The target was KdsC, the 3-deoxy-D-manno-octulosonate 8-phosphate phosphatase of Gammaproteobacteria, an enzyme that helps supply a sugar for lipopolysaccharide.

Target sequence: MSTDELSHRLAAVQLAAFDIDGVFTDGRFYLSDAGVESKAFCTLDGYGIRRALDAGIAVAVISGRQSRAVEIRMAELGVQHVYLGCKDKVAVFETLLAQLKLQASQCAYTGDDVPDLPLLRRAGIAIAVANAHPQVVAECDFVTQWRGGYGAVRDVCDRLLAARDQPAPA

The site combined the target's N-terminal helix, a loop from Gln103 to Ser105, and a stretch of helix, strand and loop between Leu120 and Val143. The binder was a helical miniprotein of 70 residues.

Starting sequence: DRLLELIEPQAARLIAAIRKLREARRRFRASGGSDEEARRALEEAENEVWKYQRRLERLLSEYVAQQAAQ

This is the structural model for those sequences.
Amino acid sequence: MSTDELSHRLAAVQLAAFDIDGVFTDGRFYLSDAGVESKAFCTLDGYGIRRALDAGIAVAVISGRQSRAVEIRMAELGVQHVYLGCKDKVAVFETLLAQLKLQASQCAYTGDDVPDLPLLRRAGIAIAVANAHPQVVAECDFVTQWRGGYGAVRDVCDRLLAARDQPAPA
Amino acid sequence: DRLLELIEPQAARLIAAIRKLREARRRFRASGGSDEEARRALEEAENEVWKYQRRLERLLSEYVAQQAAQ
């Protein structure tokens, strides 16, 4: 299969789904003595998400962790498909595909760690962030240029948008 | 070797996808090309073969590169 085929399939993506921890963030979070959690998000990613949404690409986040900070950030960015505290990410993904009337071939998923592998295998395009576990990298279609929390989501968005701007092969 | 342990299950996924593609082709051809459900199933089976083939090729390439570096 040529690199032109990957570009063609990237152009067909209508849903970009992401893990949060290690993808939108560097995988770290802060806990206070009162149990209040905080996270650091990257502004490059925010712009990328806005451009993808404006181009008509649906965006979802699917996380095994509950987080008020994630709720606030996703609302700020206009992301409508936010699934937190998920025990079974594949089940959530299948439900979302049915809701949007999409096939898995029209979805890209970005993850960083072994729990993402079942969903990465199901998605039509599997993407690892630069800081991903080596086992995840080995099973993905490409690796982002930047690390999670440092622009990895932006890189995904830019690649999806660039693929849509390419002329159709003759 | 960690890469070698990943290659076998990836090859199994590709073989399963190829079997699904062969069945999807048979069903679509039996319909004379007019069954929309069969057409969608064929397209998804083609996508599955492509993705598992590409992923296996990447694992094999990484394995060969790792062996050459030793």
């Amino acid at each position: 299969m040529s690199t032109d085929e990957l570009s063609h399939r990237l152009a067909a993506v209508q849903l970009a789904a992401f893990d949060i921890d290690g993808v939108f963030t560097d995988g770290r979070f802060y806990l206070s003595d009162a149990g209040v959690e905080s996270k650091a998000f990257c502004t490059l990613d925010g712009y990328g998400i806005r451009r993808a949404l404006d181009a008509g690409i649906a965006v979802a986040v699917i996380s095994g962790r509950q987080s008020r900070a994630v709720e606030i950030r996703m609302a700020e960015l206009g992301v409508q498909h936010v699934y937190l505290g998920c025990k079974d990410k594949v089940a959530v993904f299948e439900t979302l595909l049915a809701q949007l009337k999409l096939q898995a071939s029209q979805c890209a998923y970005t993850g960083d760690d072994v729990p993402d592998l079942p969903l990465l295998r199901r998605a039509g395009i599997a993407i690892a962030v630069a800081n991903a576990h080596p086992q995840v990298v080995a099973e993905c279609d490409f690796v982002t240029q930047w690390r999670g929390g440092y622009g990895a989501v932006r890189d995904v968005c830019d690649r999806l948008l660039a693929a849509r701007d390419q002329p159709a092969p003759a | 070797d960690r890469l070698l342990e990943l290659i076998e299950p990836q090859a199994a996924r590709l073989i399963a996808a190829i079997r699904k593609l062969r069945e999807a082709r048979r069903r679509f051809r039996a319909s004379g090309g007019s069954d929309e459900e069969a057409r969608r199933a064929l397209e998804e089976a083609e996508n599955e073969v492509w993705k598992y083939q590409r992923r296996l090729e990447r694992l094999l390439s990484e394995y060969v590169a790792q062996q050459a570096a030793q």

Each mutant was made from the best design so far, called the template, and compared with it. All structures and effects on binding came from computation, not experiment.

## Mutant 1: N47I+R55I

Following N47I+R55I, the complex was predicted to be less stable. Both mutations replaced polar side chains on the binder's second helix with hydrocarbon. Neither the starting design nor the mutant could be placed reliably on the target, so contacts offered no explanation, and the start remained the template.

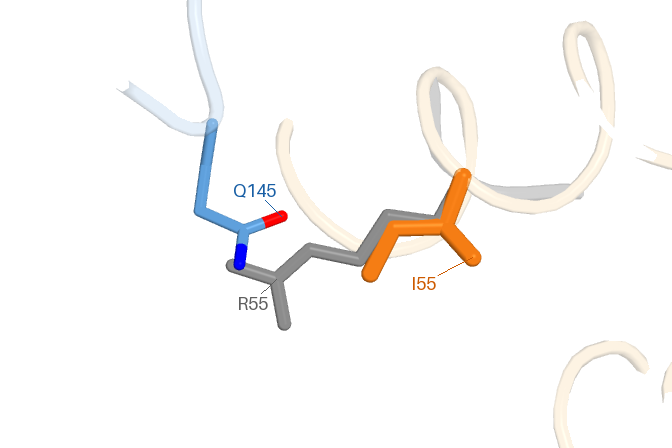
R55I near target Gln145, with the old binder laid onto the new pose; in the close-ups, old side chains are gray, new ones orange and target residues blue. Throughout, dashed lines are the polar contacts of just the one model drawn; the text counts only contacts that most of the models share.

## Mutant 2: R13T

The computed effect of R13T on binding was negative. A long, cationic side chain on the binder's first helix became short and neutral. The binding geometry was again uncertain before and after, leaving the cause unknown, and Arg13 stayed.

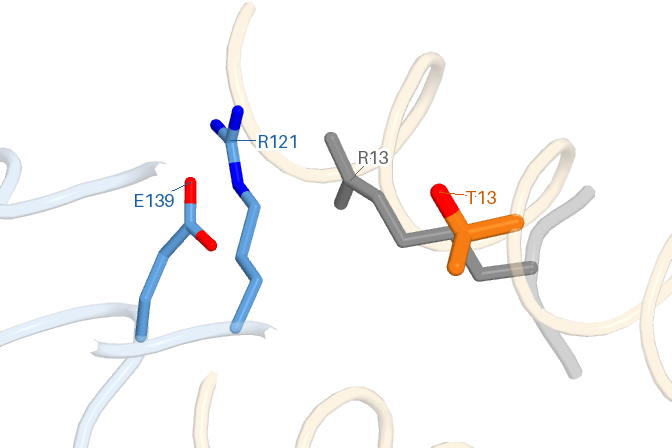
R13T with target Arg121 and Glu139.

## Mutant 3: W50A

Under W50A, the predicted affinity rose, and the binder now took up a defined position on the target. The new alanine, on the second helix, made no lasting contact itself. The bulky indole may have obstructed the approach of that helix, so that removing it let other residues engage. This mutant became the template.

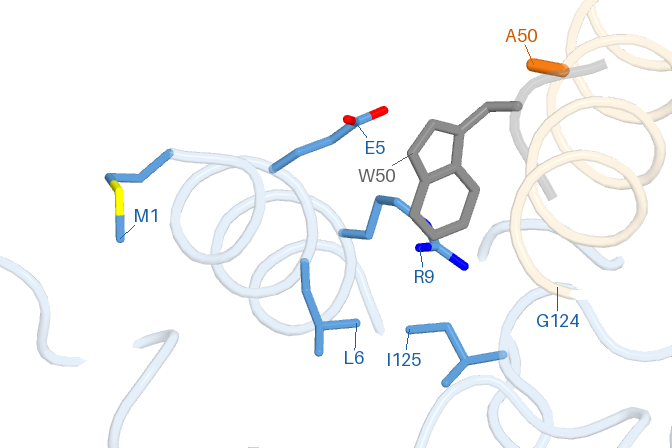
W50A with target Glu5, Leu6, Arg9, Gly124 and Ile125.

## Mutant 4: Y52R+L59V

With Y52R+L59V, the binder was expected to rank far below the template. On the second helix, Tyr52 had hydrogen-bonded to the backbone of target Arg121, and Leu59 had rested against target Ala138. The mutant had no dependable binding geometry. Arginine may have been repelled by Arg121, or the shorter, β-branched valine may have suited the helix poorly, but the effects could not be separated. Neither mutation was kept.

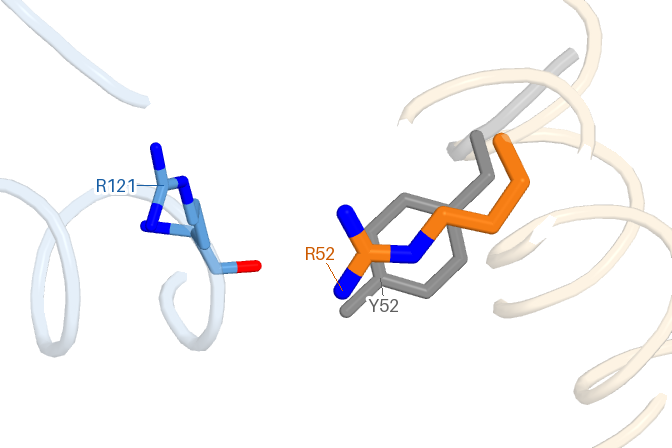
Y52R near target Arg121, with the mutant laid onto the template's pose.

## Mutant 5: R54F

R54F gave a more stable modelled complex. Arg54, on the second helix, had lain against target Arg9, bringing like charges together. Phenylalanine instead settled against target Leu6 and Asp141, probably relieving repulsion while burying nonpolar surface.

Elsewhere, binder Leu6 gained contact with target Gln135 and Glu139. Binder Lys51 met target Arg9 and escaped a close approach to target Arg122, while binder Asn47 lost a hydrogen bond to target Gln103. Phe54 was carried forward.

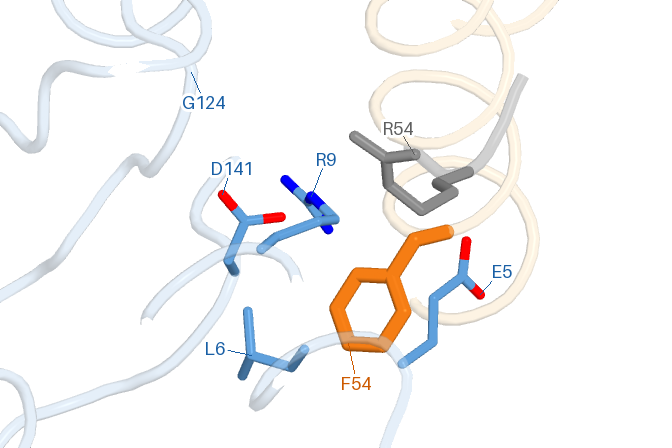
R54F with target Glu5, Leu6, Arg9 and Asp141.

## Mutant 6: L3N+E44H

L3N+E44H had a negative predicted effect on binding. Leu3, on the first helix, had only grazed target Ala138, and asparagine made no persistent contact. Glu44, on the second, had lain against target Gln103 and hydrogen-bonded to the backbone of Ala104 and Ser105 and to the Ser105 side chain. Histidine merely brushed Gln103, and the recent contacts of binder Leu6 and Lys51 with target Gln135, Glu139 and Arg9 disappeared. The lost hydrogen bonds were a plausible cause, though either mutation could have contributed. The template was unchanged.

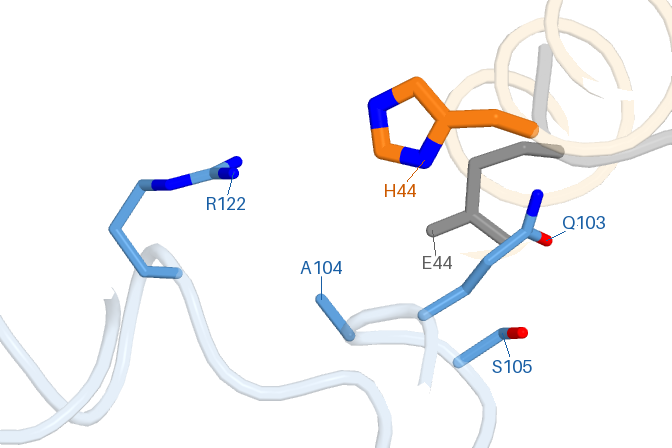
E44H with target Gln103, Ala104, Ser105 and Arg122.

## Mutant 7: L6W

Under L6W, the computed affinity hardly moved. On the binder's first helix, leucine had touched target Gln135 and Glu139, whereas the larger tryptophan spread across Pro134, Gln135 and Ala138. Meanwhile, binder Arg55 lost its hydrogen bond to the backbone of target Arg121. Gain and loss may have cancelled, and the template kept leucine.

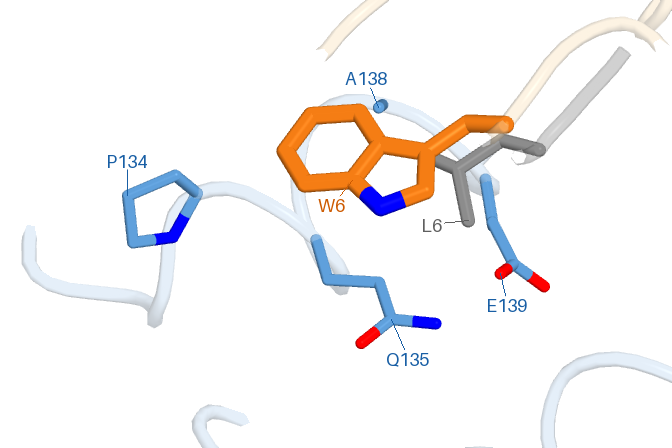
L6W with target Pro134, Gln135, Ala138 and Glu139.

## Mutant 8: F54L

F54L was predicted to leave the binder far weaker than the template. Leucine touched target Glu5 in place of the Leu6 and Asp141 that phenylalanine had bridged. Binder Leu6, Lys51 and Arg55 also lost contacts, and Lys51 again came close to the like-charged target Arg122. Hydrophobicity alone was apparently insufficient, and the reach and flat face of the ring seemed to matter. Phe54 was retained.

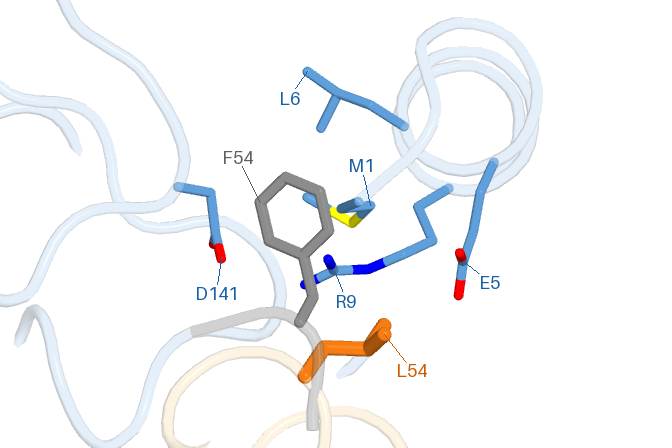
F54L with target Glu5, Leu6, Arg9 and Asp141.

## Mutant 9: R55I

Following R55I, the modelled complex was much less stable. Although close to the positive charge of target Arg9, Arg55 on the second helix had formed a salt bridge with target Asp141 and hydrogen bonds to the backbone of Leu120, Arg121 and Ala123. Isoleucine could supply neither and lay against target Glu139 and Cys140 instead. Other contacts shifted, and binder Glu48 lost its salt bridge to target Arg122. This site evidently called for a charged hydrogen-bond donor, and the mutation was discarded.

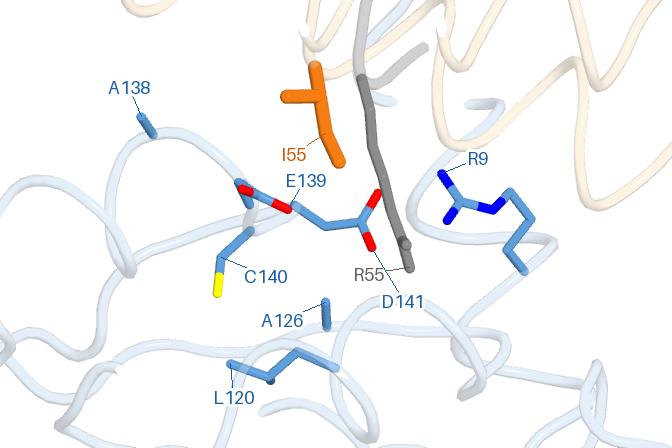
R55I with target Arg9, Leu120, Glu139, Cys140 and Asp141.

## Mutant 10: L59M

The predicted effect of L59M was positive. This position on the second helix exchanged contact with target Ala138 for contact with Glu139. Binder Leu6 parted from Glu139, and binder Arg55 lost its bond to the backbone of target Arg121. The flexible, unbranched methionine may have fitted the surface more comfortably, but the contacts did not clearly account for the gain. Met59 entered the template.

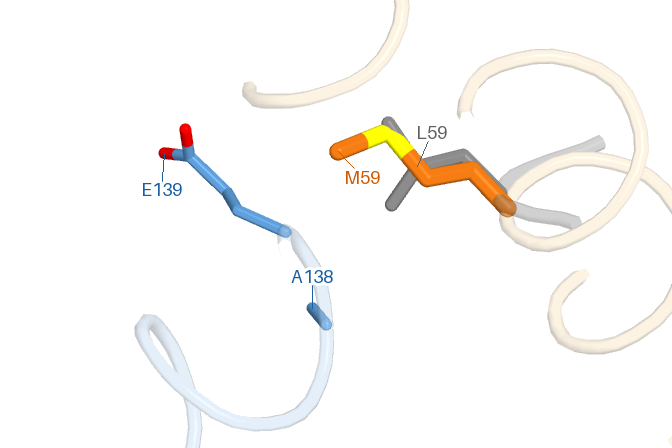
L59M with target Ala138 and Glu139.

## Mutant 11: L3I

Under L3I, the expected affinity fell. Both isomers only skimmed target Ala138, so the contacts did not explain the difference. Isoleucine's lower helix propensity might have mattered near the start of the first helix. Leu3 remained.

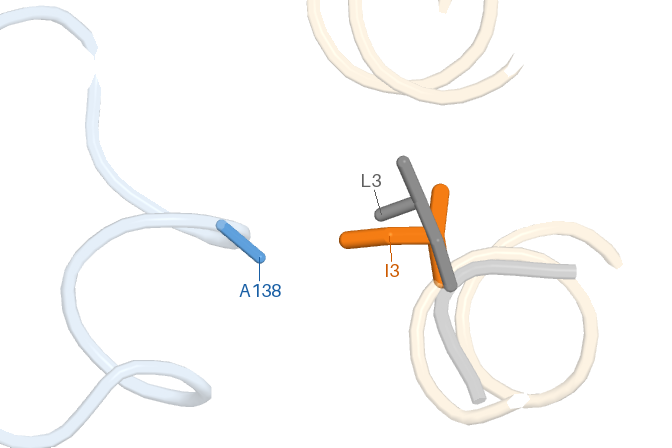
L3I with target Ala138.

## Mutant 12: F54S+R58H

With F54S+R58H, the binder ranked far below the template in predicted binding. Phe54 had covered target Ser2, Leu6 and Asp141, whereas serine only brushed Met1 and Arg9. A helical turn away, Arg58 had leaned on target Asp141 and hydrogen-bonded to the backbone of Val137, Ala138 and Cys140; histidine just reached Cys140. Binder Arg55 regained its bond to target Arg121. Both smaller side chains gave up substantial interactions, so neither could take sole blame, and neither was adopted.

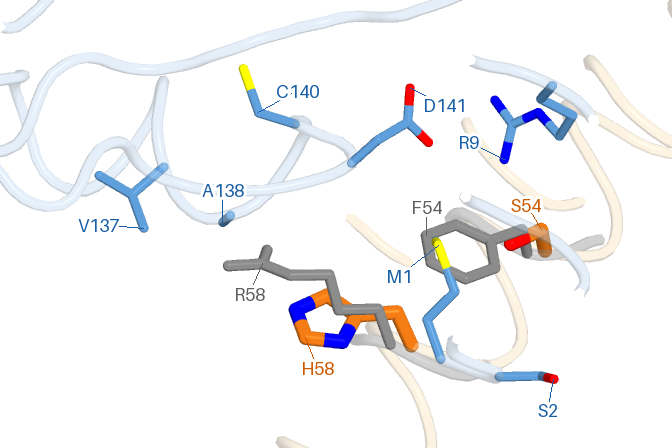
F54S+R58H with target Ser2, Arg9, Val137, Ala138, Cys140 and Asp141.

## Mutant 13: R55K

R55K greatly destabilized the predicted complex. Lysine preserved the charge with which Arg55 had paired with target Asp141, yet the binder no longer had a well-defined position. Arginine's planar guanidinium group can donate hydrogen bonds over a wider span than lysine's single amino group, and was probably needed to hold Asp141 and the backbone of target Leu120 and Ala123 at once. Arg55 stayed.

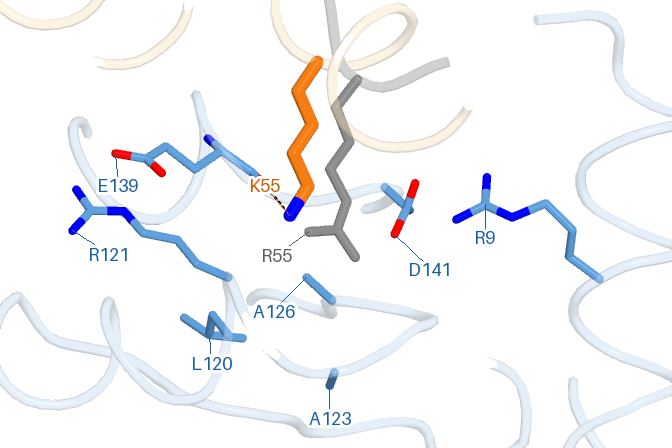
R55K with target Arg9, Leu120, Ala123 and Asp141.

## Mutant 14: E48L

The effect of E48L on computed binding was strongly negative. Glu48, on the second helix, had formed a salt bridge with target Arg122, and with leucine there the binder could not be reliably positioned. The carboxylate probably helped to offset the positive charge where binder Lys51 and Arg55 approached an arginine-bearing surface. The template kept Glu48.

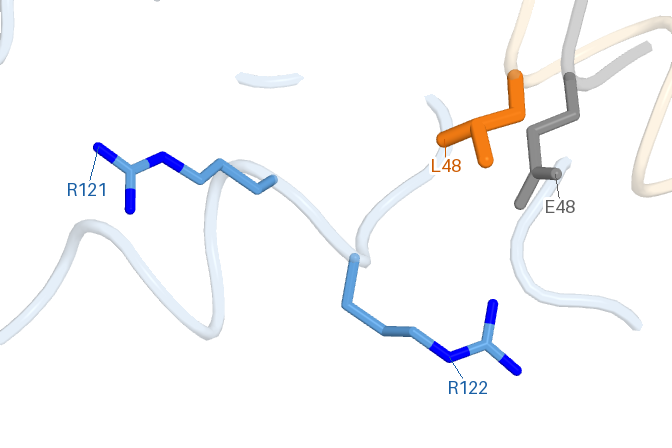
E48L with target Arg121 and Arg122.

## Mutant 15: E44L

Under E44L, the predicted affinity dropped sharply. Leucine still lay against target Gln103 but could not reproduce the glutamate's hydrogen bonds to Ala104 and Ser105, and binder Lys51 lost contact with target Arg9. As with histidine earlier, the loop was left without a carboxylate, a group well suited to backbone amides and a serine hydroxyl. Here that loss was isolated, and Glu44 was retained.

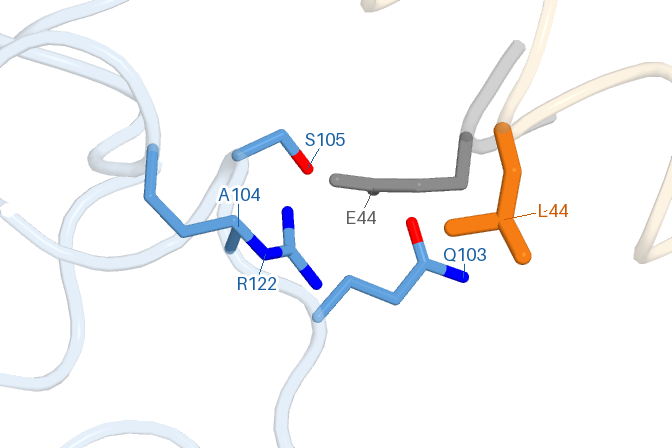
E44L with target Gln103, Ala104, Ser105 and Arg122.

## Mutant 16: L6W+E62M

With L6W+E62M, the binder was predicted to rank above the template. Binder Leu6 had touched only target Gln135, while tryptophan again covered Pro134, Gln135 and Ala138. Glu62, late in the second helix, had made no sustained contact, but methionine reached target Ala138. The new side chains plausibly formed a shared nonpolar cover over this target helix.

L6W alone had been neutral, which hinted at a role for Met62. That comparison preceded L59M, however, and E62M was never tried alone, so the credit belonged to the pair. Both were carried forward.

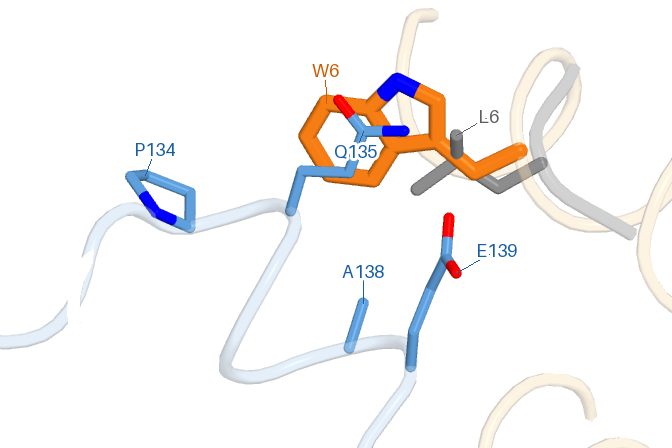
L6W with target Pro134, Gln135, Ala138 and Glu139.

## Mutant 17: R58L

Following R58L, the computed complex was far less stable, and the binder's placement became uncertain. Arg58 had hydrogen-bonded to the backbone of target Val137, Ala138 and Cys140, where a helix ends and typically leaves carbonyls exposed. Arginine can cap such groups, whereas leucine cannot and histidine had apparently been too short. The template kept Arg58.

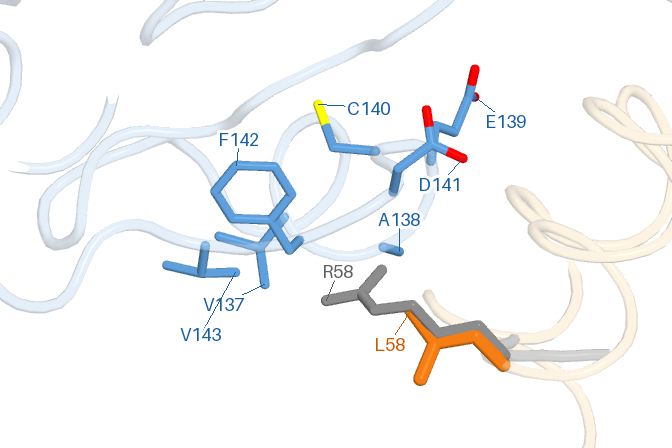
R58L near target Val137, Ala138, Cys140 and Asp141, with the mutant laid onto the template's pose.

## Mutant 18: R55Q+M59Y

R55Q+M59Y had a strongly negative predicted effect, and no reliable binding geometry remained. Arg55 had engaged target Asp141 and the backbone of Leu120, Ala123 and Gly124, while Met59 had lain across target Ala138 and Glu139. Glutamine lacked arginine's charge and reach, which fitted the earlier losses at position 55, but the rigid tyrosine may also have crowded the interface. Neither mutation was kept.

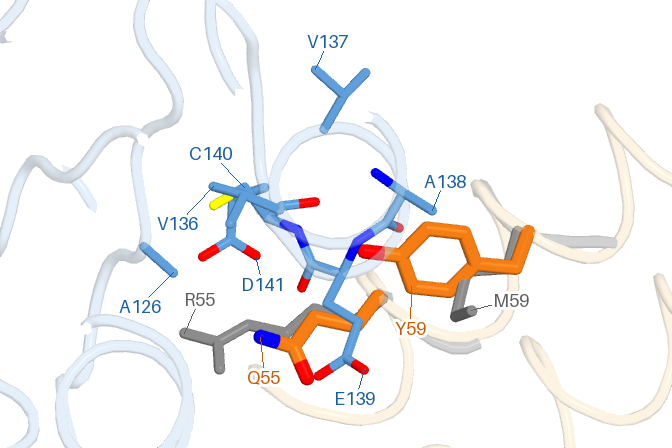
R55Q+M59Y near target Ala138, Glu139, Cys140 and Asp141, with the mutant laid onto the template's pose.

## What the target favored

The best design overall was mutant 16, which carried L6W+W50A+R54F+L59M+E62M relative to the start. Its predicted binding was far better than that of the starting design, and its interface was modelled with confidence.

Final sequence: DRLLEWIEPQAARLIAAIRKLREARRRFRASGGSDEEARRALEEAENEVAKYQFRLERMLSMYVAQQAAQ

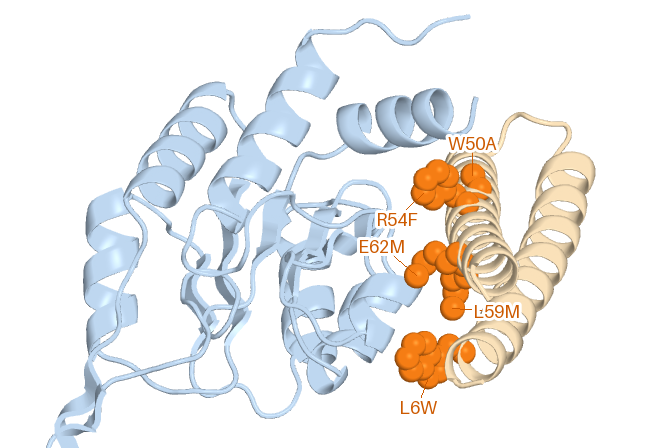
The final complex, with the target pale blue, the binder pale orange and the side chains that differ from the start as orange spheres.

The predictions favored a polar framework along the binder's second helix, much of it directed at the target's backbone. They called for arginine at 55, to join target Asp141 and the backbone of Leu120, Ala123 and Gly124, and at 58, to cap the helix end around target Ala138. They preferred glutamate at 44 for the target's Ala104–Ser105 loop, and at 48 for target Arg122.

Further modelled support came from binder Asn47 at target Ser105, binder Lys51 and Tyr52 along the backbone near target Arg121, and binder Arg13 in a salt bridge with target Glu139. The individual worth of these contacts was less well established.

Nonpolar side chains were favored in particular places: an aromatic ring at binder position 54 against target Ser2, Leu6 and Asp141, methionine at 59, and the pairing of Trp6 with Met62 around target Ala138. Binder position 50 did better small, and position 3 as leucine. The predictions argued against tryptophan at 50, a positive charge at 54 beside target Arg9, and hydrocarbon in place of the charged anchors at 44, 48, 55 and 58. Even conservative exchanges, lysine for Arg55 or leucine for Phe54, carried a large predicted cost, suggesting that this surface recognized the shape of a side chain as well as its chemical class.